Interviewer: The target is a carboxymuconolactone decarboxylase family protein from Pseudomonadota: MLINSIYGNIYQRGVLTTKERHIATLSALIAMGGSKRQLSFQGLAAYKLGITKEEIQEILIQNAIFSGFTRAMNAAVLLDEAYKKYVQGKDSEA

The starting binder is a nanobody: QVQLVESGGGSVQAGGSLRLSCAASGSISSIVAVGWYRQAPGKQRELVAAILSSGFTLYADFVKGRFTISRDNAKNTVYLQMNSLKPEDTAVYYCKAYDWIDRENLDIESYWGQGTQVTVSS

Structure prediction before any mutation:
Amino acid sequence: MLINSIYGNIYQRGVLTTKERHIATLSALIAMGGSKRQLSFQGLAAYKLGITKEEIQEILIQNAIFSGFTRAMNAAVLLDEAYKKYVQGKDSEA
Amino acid sequence: QVQLVESGGGSVQAGGSLRLSCAASGSISSIVAVGWYRQAPGKQRELVAAILSSGFTLYADFVKGRFTISRDNAKNTVYLQMNSLKPEDTAVYYCKAYDWIDRENLDIESYWGQGTQVTVSS
């Protein structure tokens, strides 16, 4: 797990879990729209942190309402690519 | 470039079902995503459902479990099964494909089908 090397101490402040904080991070990147490489990287990190494919779907559905379907669909493509990379990386570790 | 042809629209009474098809001329499995959108008269085009190449699906909130998107790679076709149709579902339904312009720069292109009319009468 790369929490300290990627996110510094912010994820370790308590009150919110690591997973809750990363969901908030993903939602911010989706709403901003212009951070394609960060969204791809943080999407891969999300799966490594144990955020499930189903939870990513729920984040995207919520963002379609609040951030619009263009930003939600652009994010969906990037998060889908991140999922494929995550699956490939797990196969290599086996 | 993939060409998209929608079919399966028509008229149905409220409570009925239709299955829309979006057939692709190229391999549908190589396309990053396919979405179904709809446009009712006087309204903007809105997302109904999408299916991603990994199998992720997304549904608009108004779908409420009534519609199911699926993909048949052998037939190069994406389907939208629409059940429990209501008059407010009346619209032209479009499929839209998403593909990479430049994978290294994460640039996506998209293109539309021609649309198929769905009319739901009371």

Where do they meet?

Designer: On the target's helices. The binder's CDR2 lies by target K53, Q57 and D80, its CDR3 by target K36, R37 and E81, and both loops cover target M73 and V77. Numbering is sequential along each chain. All structures and binding effects here are computed, not measured.

Interviewer: What does L52K do?

Designer: Binder L52 rests on target A76, V77 and D80. Predicted affinity decreases sharply with lysine, and no reliable pose emerges. Burying a charge against that partly nonpolar patch is probably costly.

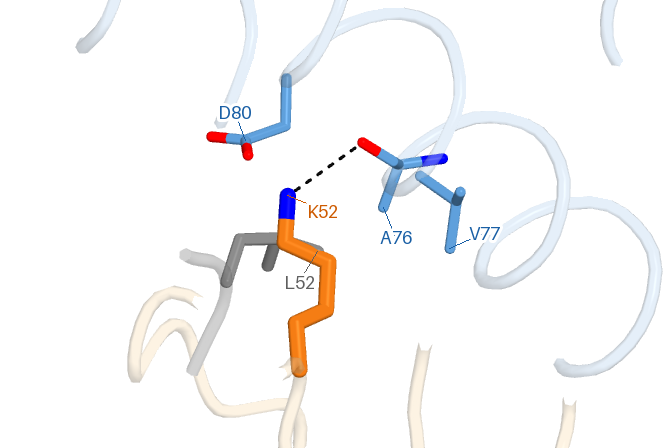
L52K beside target A76, V77 and D80, with the old side chain gray, the new orange and target residues blue. Each close-up shows one of several predicted models, with close polar atoms joined by dashes; the discussion ignores those that don't recur across predictions.

Interviewer: And L58Y?

Designer: Binder L58 grazes target Q57, L60, I61, M73 and A76. Predicted binding is weaker. Tyrosine only brushes target Q57 and I61, and binder T57 loses its backbone hydrogen bond to target Q57, perhaps because the ring displaces the strand.

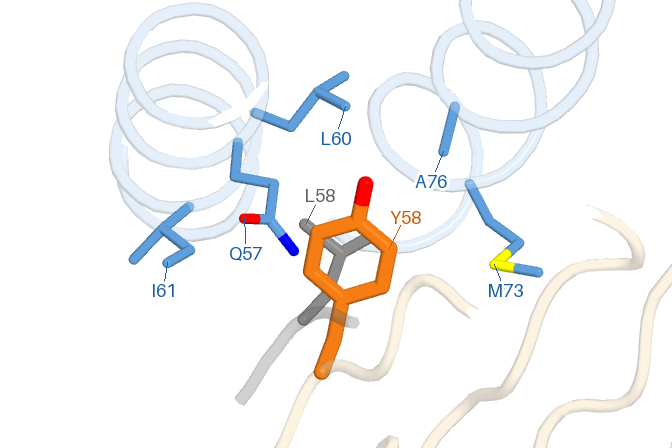
L58Y among target Q57, L60, I61 and M73.

Interviewer: What about L106I, in CDR3?

Designer: The leucine lies against target K36, R37 and L78. This swap brings a predicted loss. Isoleucine keeps those neighbours, but binder D107 loses its salt bridge to target K36, and binder L47 leaves target M73. Branching nearer the backbone may shift the fit.

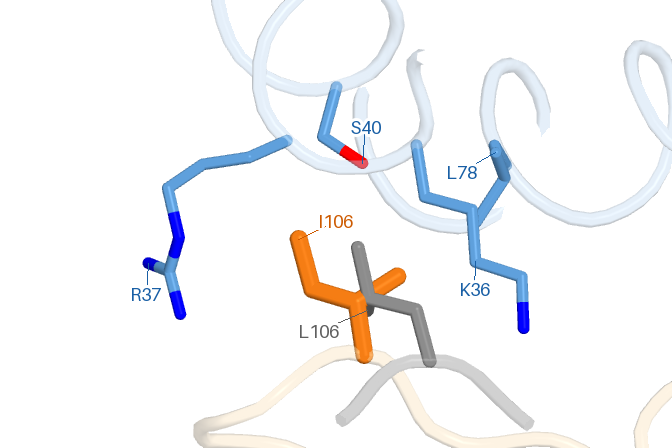
L106I beside target K36, R37 and L78.

Interviewer: And L106D?

Designer: It replaces the same leucine, with a large predicted loss. The binder finds no dependable placement, suggesting that nonpolar contact matters more here than matching the target's positive charges.

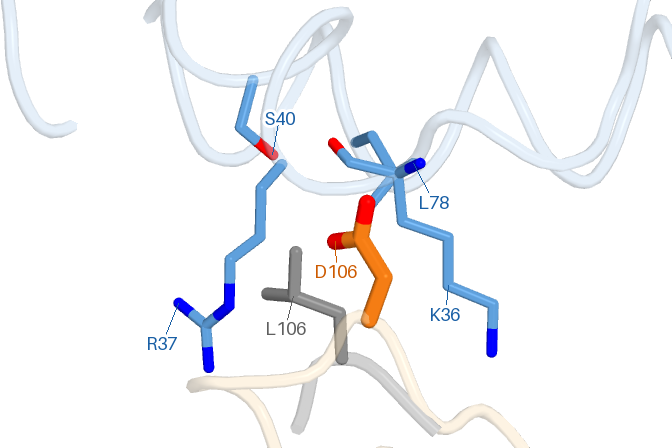
L106D laid onto the parent pose, near target K36, R37 and L78.

Interviewer: How does S53Y+L106F fare?

Designer: Besides that leucine, it replaces binder S53, which hydrogen-bonds to target D80 and K84. Predicted affinity decreases. Tyrosine merely leans on target K84, while phenylalanine keeps the leucine's contacts, adding target S40 and a backbone bond to target K36. The missing serine bonds may outweigh those additions.

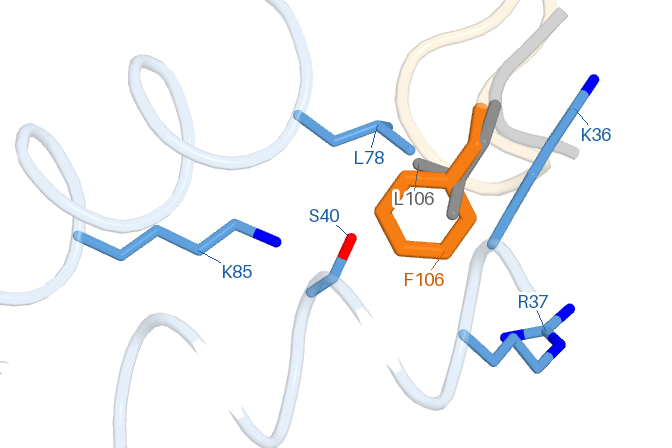
L106F beside target K36, R37, S40 and L78.

Interviewer: What happens with T57I?

Designer: Binder T57 makes a backbone hydrogen bond to target Q57. Predicted affinity increases, so this becomes the parent sequence. The bond persists, binder S54 now touches target K84, and binder F56 reaches target D80. The benefit may be indirect, through how the loop sits.

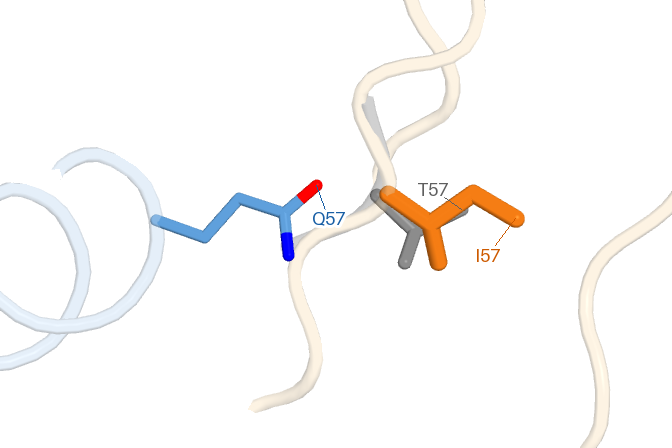
T57I beside target Q57.

Interviewer: And S53R?

Designer: The serine still bonds to target D80 and K84. Predicted binding is much weaker. Arginine forfeits both bonds and sits near target K84, where like charges probably repel in this version of the loop.

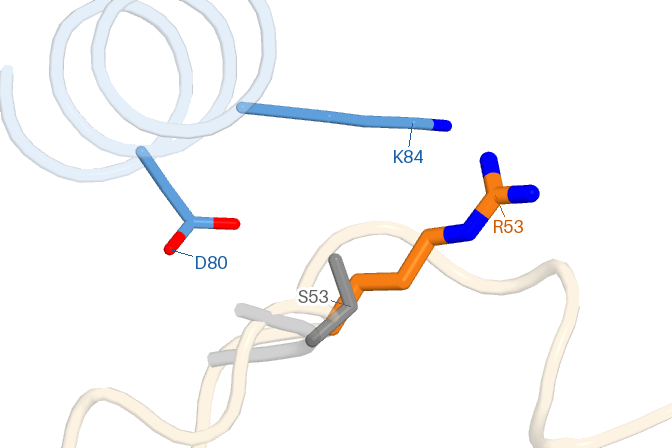
S53R beside target D80 and K84.

Interviewer: What about S53P+S54R?

Designer: Both serines hydrogen-bond to target D80 and contact target K84. The predicted loss is large, with no trustworthy complex. Proline might distort the turn or arginine crowd it; this step cannot separate them.

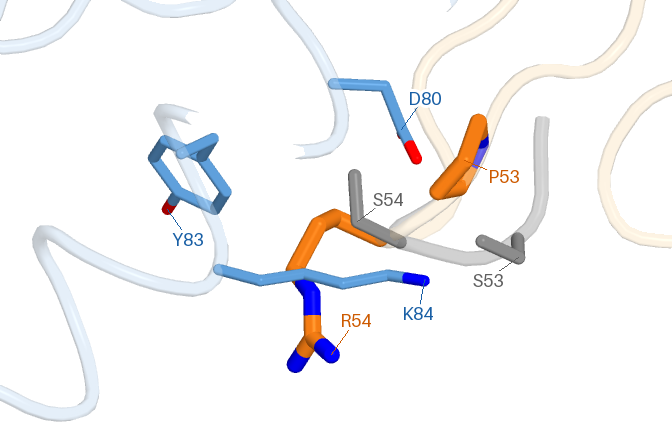
S53P+S54R laid onto the parent pose, near target D80, Y83 and K84.

Interviewer: And G55F+L106I?

Designer: Binder G55 has a backbone bond to target K53, and binder L106 contacts target K36, R37 and L78. Predicted affinity decreases steeply, leaving the pose uncertain. L106I alone is unfavourable in the starting sequence, and a ring replacing glycine plausibly adds strain.

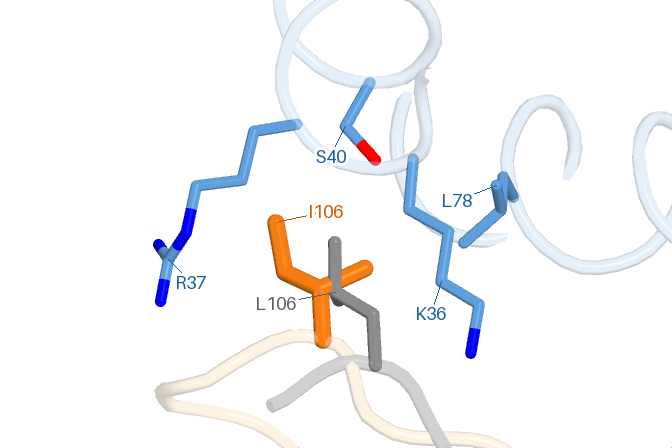
L106I near target K36, R37, S40 and L78.

Interviewer: What does L52N do?

Designer: It removes the leucine covering target A76, V77 and D80. Predicted binding is far weaker, without a settled pose. Together with lysine, this suggests the position needs a nonpolar side chain.

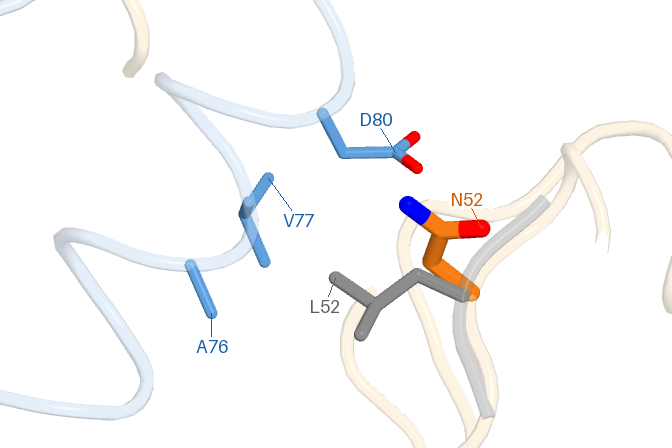
L52N laid onto the parent pose, near target A76, V77 and D80.

Interviewer: And S53Y alone?

Designer: Exchanging the serine bonded to target D80 and K84 gives a predicted loss. Tyrosine finds no lasting partner, and binder S54 loses its backbone bond to target D80, so the ring may unsettle the turn.

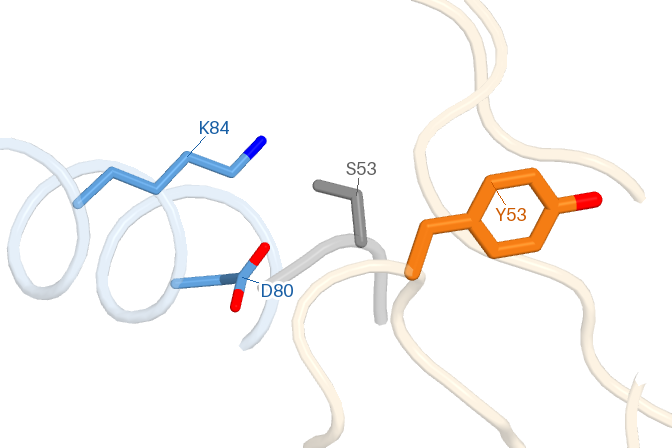
S53Y beside target D80 and K84.

Interviewer: How about S54A+F56I?

Designer: Binder S54 bonds to target D80 and touches target K84; binder F56 contacts the target's Y47, K53, I56, Q57, D80 and Y83. The pair yields a predicted gain and joins the parent sequence. Alanine nestles against target D80 and K84, and isoleucine against target K53, L60, L79 and D80. Binder positions 53 through 56 now all make backbone bonds to target D80. Smaller side chains may let the turn close around that carboxylate, though neither swap is isolated.

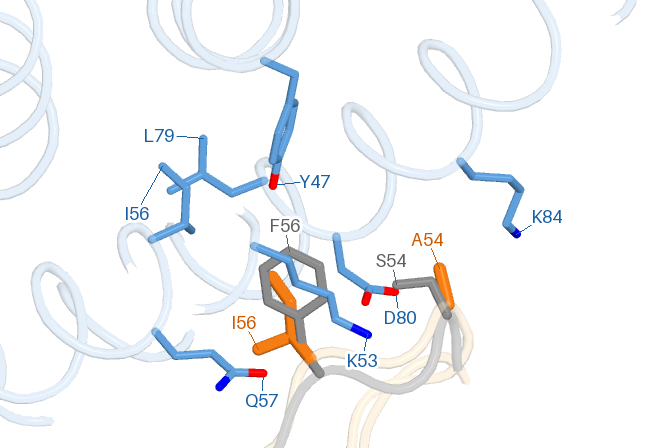
S54A+F56I among target K53, L79, D80 and K84.

Interviewer: And G55N?

Designer: The glycine makes backbone bonds to target K53 and D80. Predicted affinity decreases. Asparagine only skims them, and binder I56 loses target L60 and L79. Glycine probably permits a turn shape that larger residues resist.

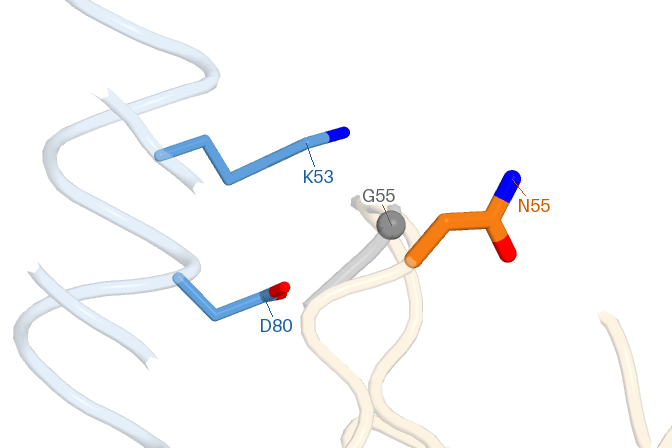
G55N beside target K53 and D80.

Interviewer: What comes of S53T+W100R?

Designer: Binder S53 bonds to target D80, while binder W100 lies on target V77 and E81. Predicted binding is stronger, and both swaps carry forward. Threonine keeps just the backbone bond. Arginine takes over the salt bridge to target E81 from binder R103, which no longer sits near target K84. Better charge pairing may explain it, but the swaps come together.

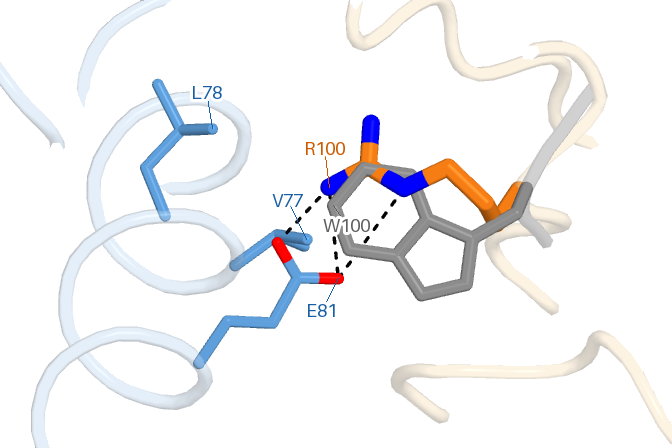
W100R beside target V77, L78 and E81.

Interviewer: And A54T+L58Q?

Designer: Binder A54 fits against target D80 and K84, and binder L58 now rests on target Q57, L60 and I61. A large predicted loss follows, with no reliable pose. Threonine could crowd the turn, or glutamine could suit the nonpolar patch poorly.

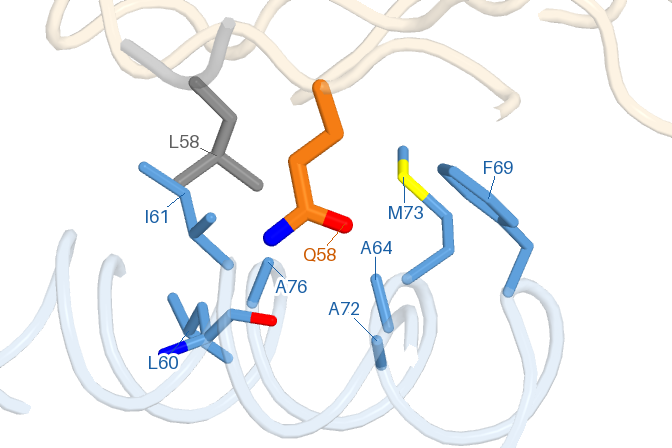
L58Q among target L60, I61, M73 and A76.

Interviewer: What about A50H+I56Y?

Designer: Binder A50 touches target M73, and binder I56 meets target K53, L60, L79 and D80. Predicted affinity decreases greatly, and the placement is unresolved. Both swaps add bulk, so either might overfill its space.

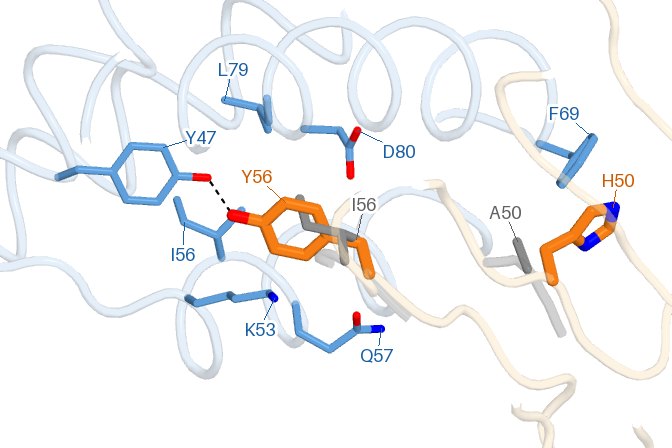
A50H+I56Y among target K53, F69, L79 and D80.

Interviewer: And A54T+N105E?

Designer: The alanine adjoins target D80 and K84, and binder N105 has a backbone bond to target K36. Predicted binding is much weaker, with no credible complex. A54T recurring in a large loss makes it suspect, although it never appears alone.

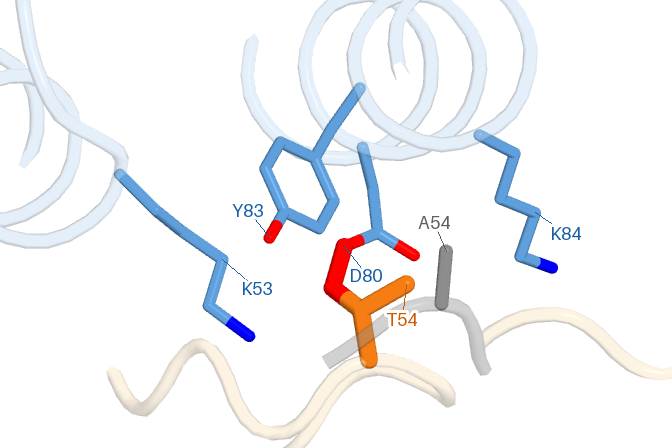
A54T beside target K53, D80, Y83 and K84.

Interviewer: What does T53R do?

Designer: The threonine holds target D80 through its backbone. Predicted affinity is essentially unchanged, and the parent sequence stays. Arginine keeps that bond. Unlike S53R, this swap sacrifices no side-chain bond and shows no close approach to target K84, which may explain the tolerance.

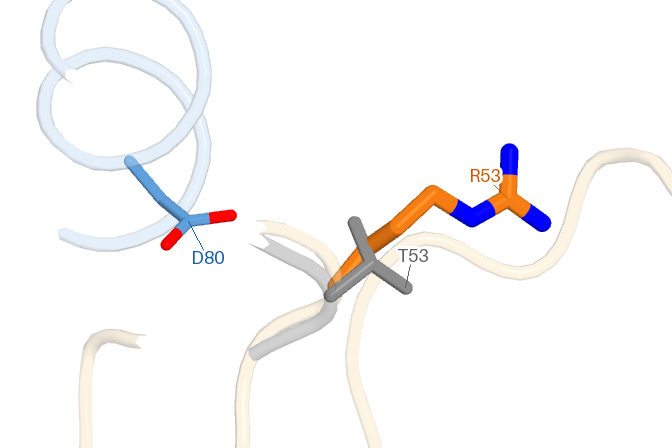
T53R beside target D80.

Interviewer: And I56L+L58N?

Designer: Binder I56 contacts target K53, L60, L79 and D80; binder L58 covers target Q57, L60 and I61. The predicted loss is large and the pose indeterminate. Altered branching or added polarity could spoil the packing around target L60.

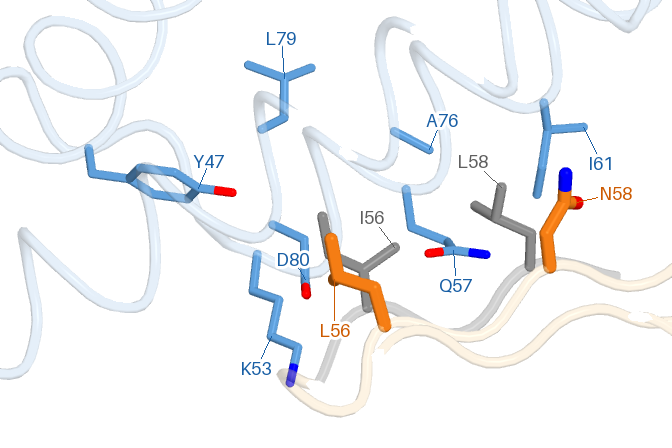
I56L+L58N among target K53, Q57, I61, L79 and D80.

Interviewer: Which design is best overall?

Designer: The one carrying S53T+S54A+F56I+T57I+W100R, with a confidently modelled interface and much stronger predicted binding than the start: QVQLVESGGGSVQAGGSLRLSCAASGSISSIVAVGWYRQAPGKQRELVAAILTAGIILYADFVKGRFTISRDNAKNTVYLQMNSLKPEDTAVYYCKAYDRIDRENLDIESYWGQGTQVTVSS

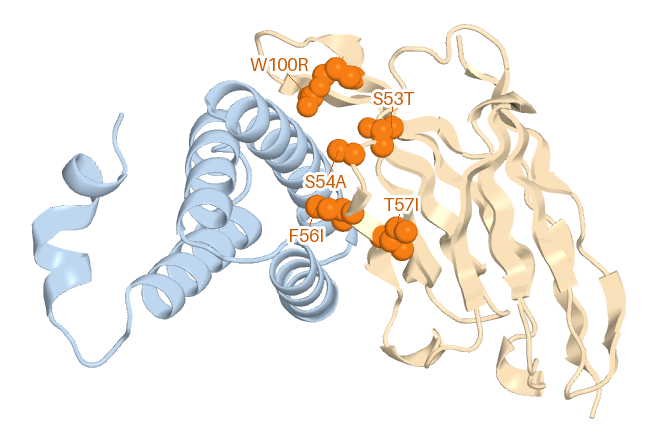
The whole final complex, target pale blue and binder pale orange, with side chains that differ from the start as orange spheres.

Interviewer: What does this target want from a binder?

Designer: The predictions favor a compact CDR2 turn whose backbone wraps target D80, with a small residue at binder position 54 and glycine at 55. Binder position 53 depends on context, accepting arginine only in the later parent sequence.

They favor aliphatic side chains around that turn: binder L52 on target A76 and V77, binder I56 on target L60 and L79, and binder L58 on target L60 and I61, with isoleucine at binder position 57 and a small binder A50 against target M73. In CDR3, they favor binder L106 against target K36, R37 and L78, plus salt bridges from binder R100 to target E81 and binder D107 to target K36.

They disfavor lysine or asparagine at binder position 52, aspartate or isoleucine at 106, tyrosine at 53 or 58, and replacing the glycine. Extra bulk at binder positions 50, 54 and 56 and polar residues at 58 also look risky, though that evidence comes only from paired swaps.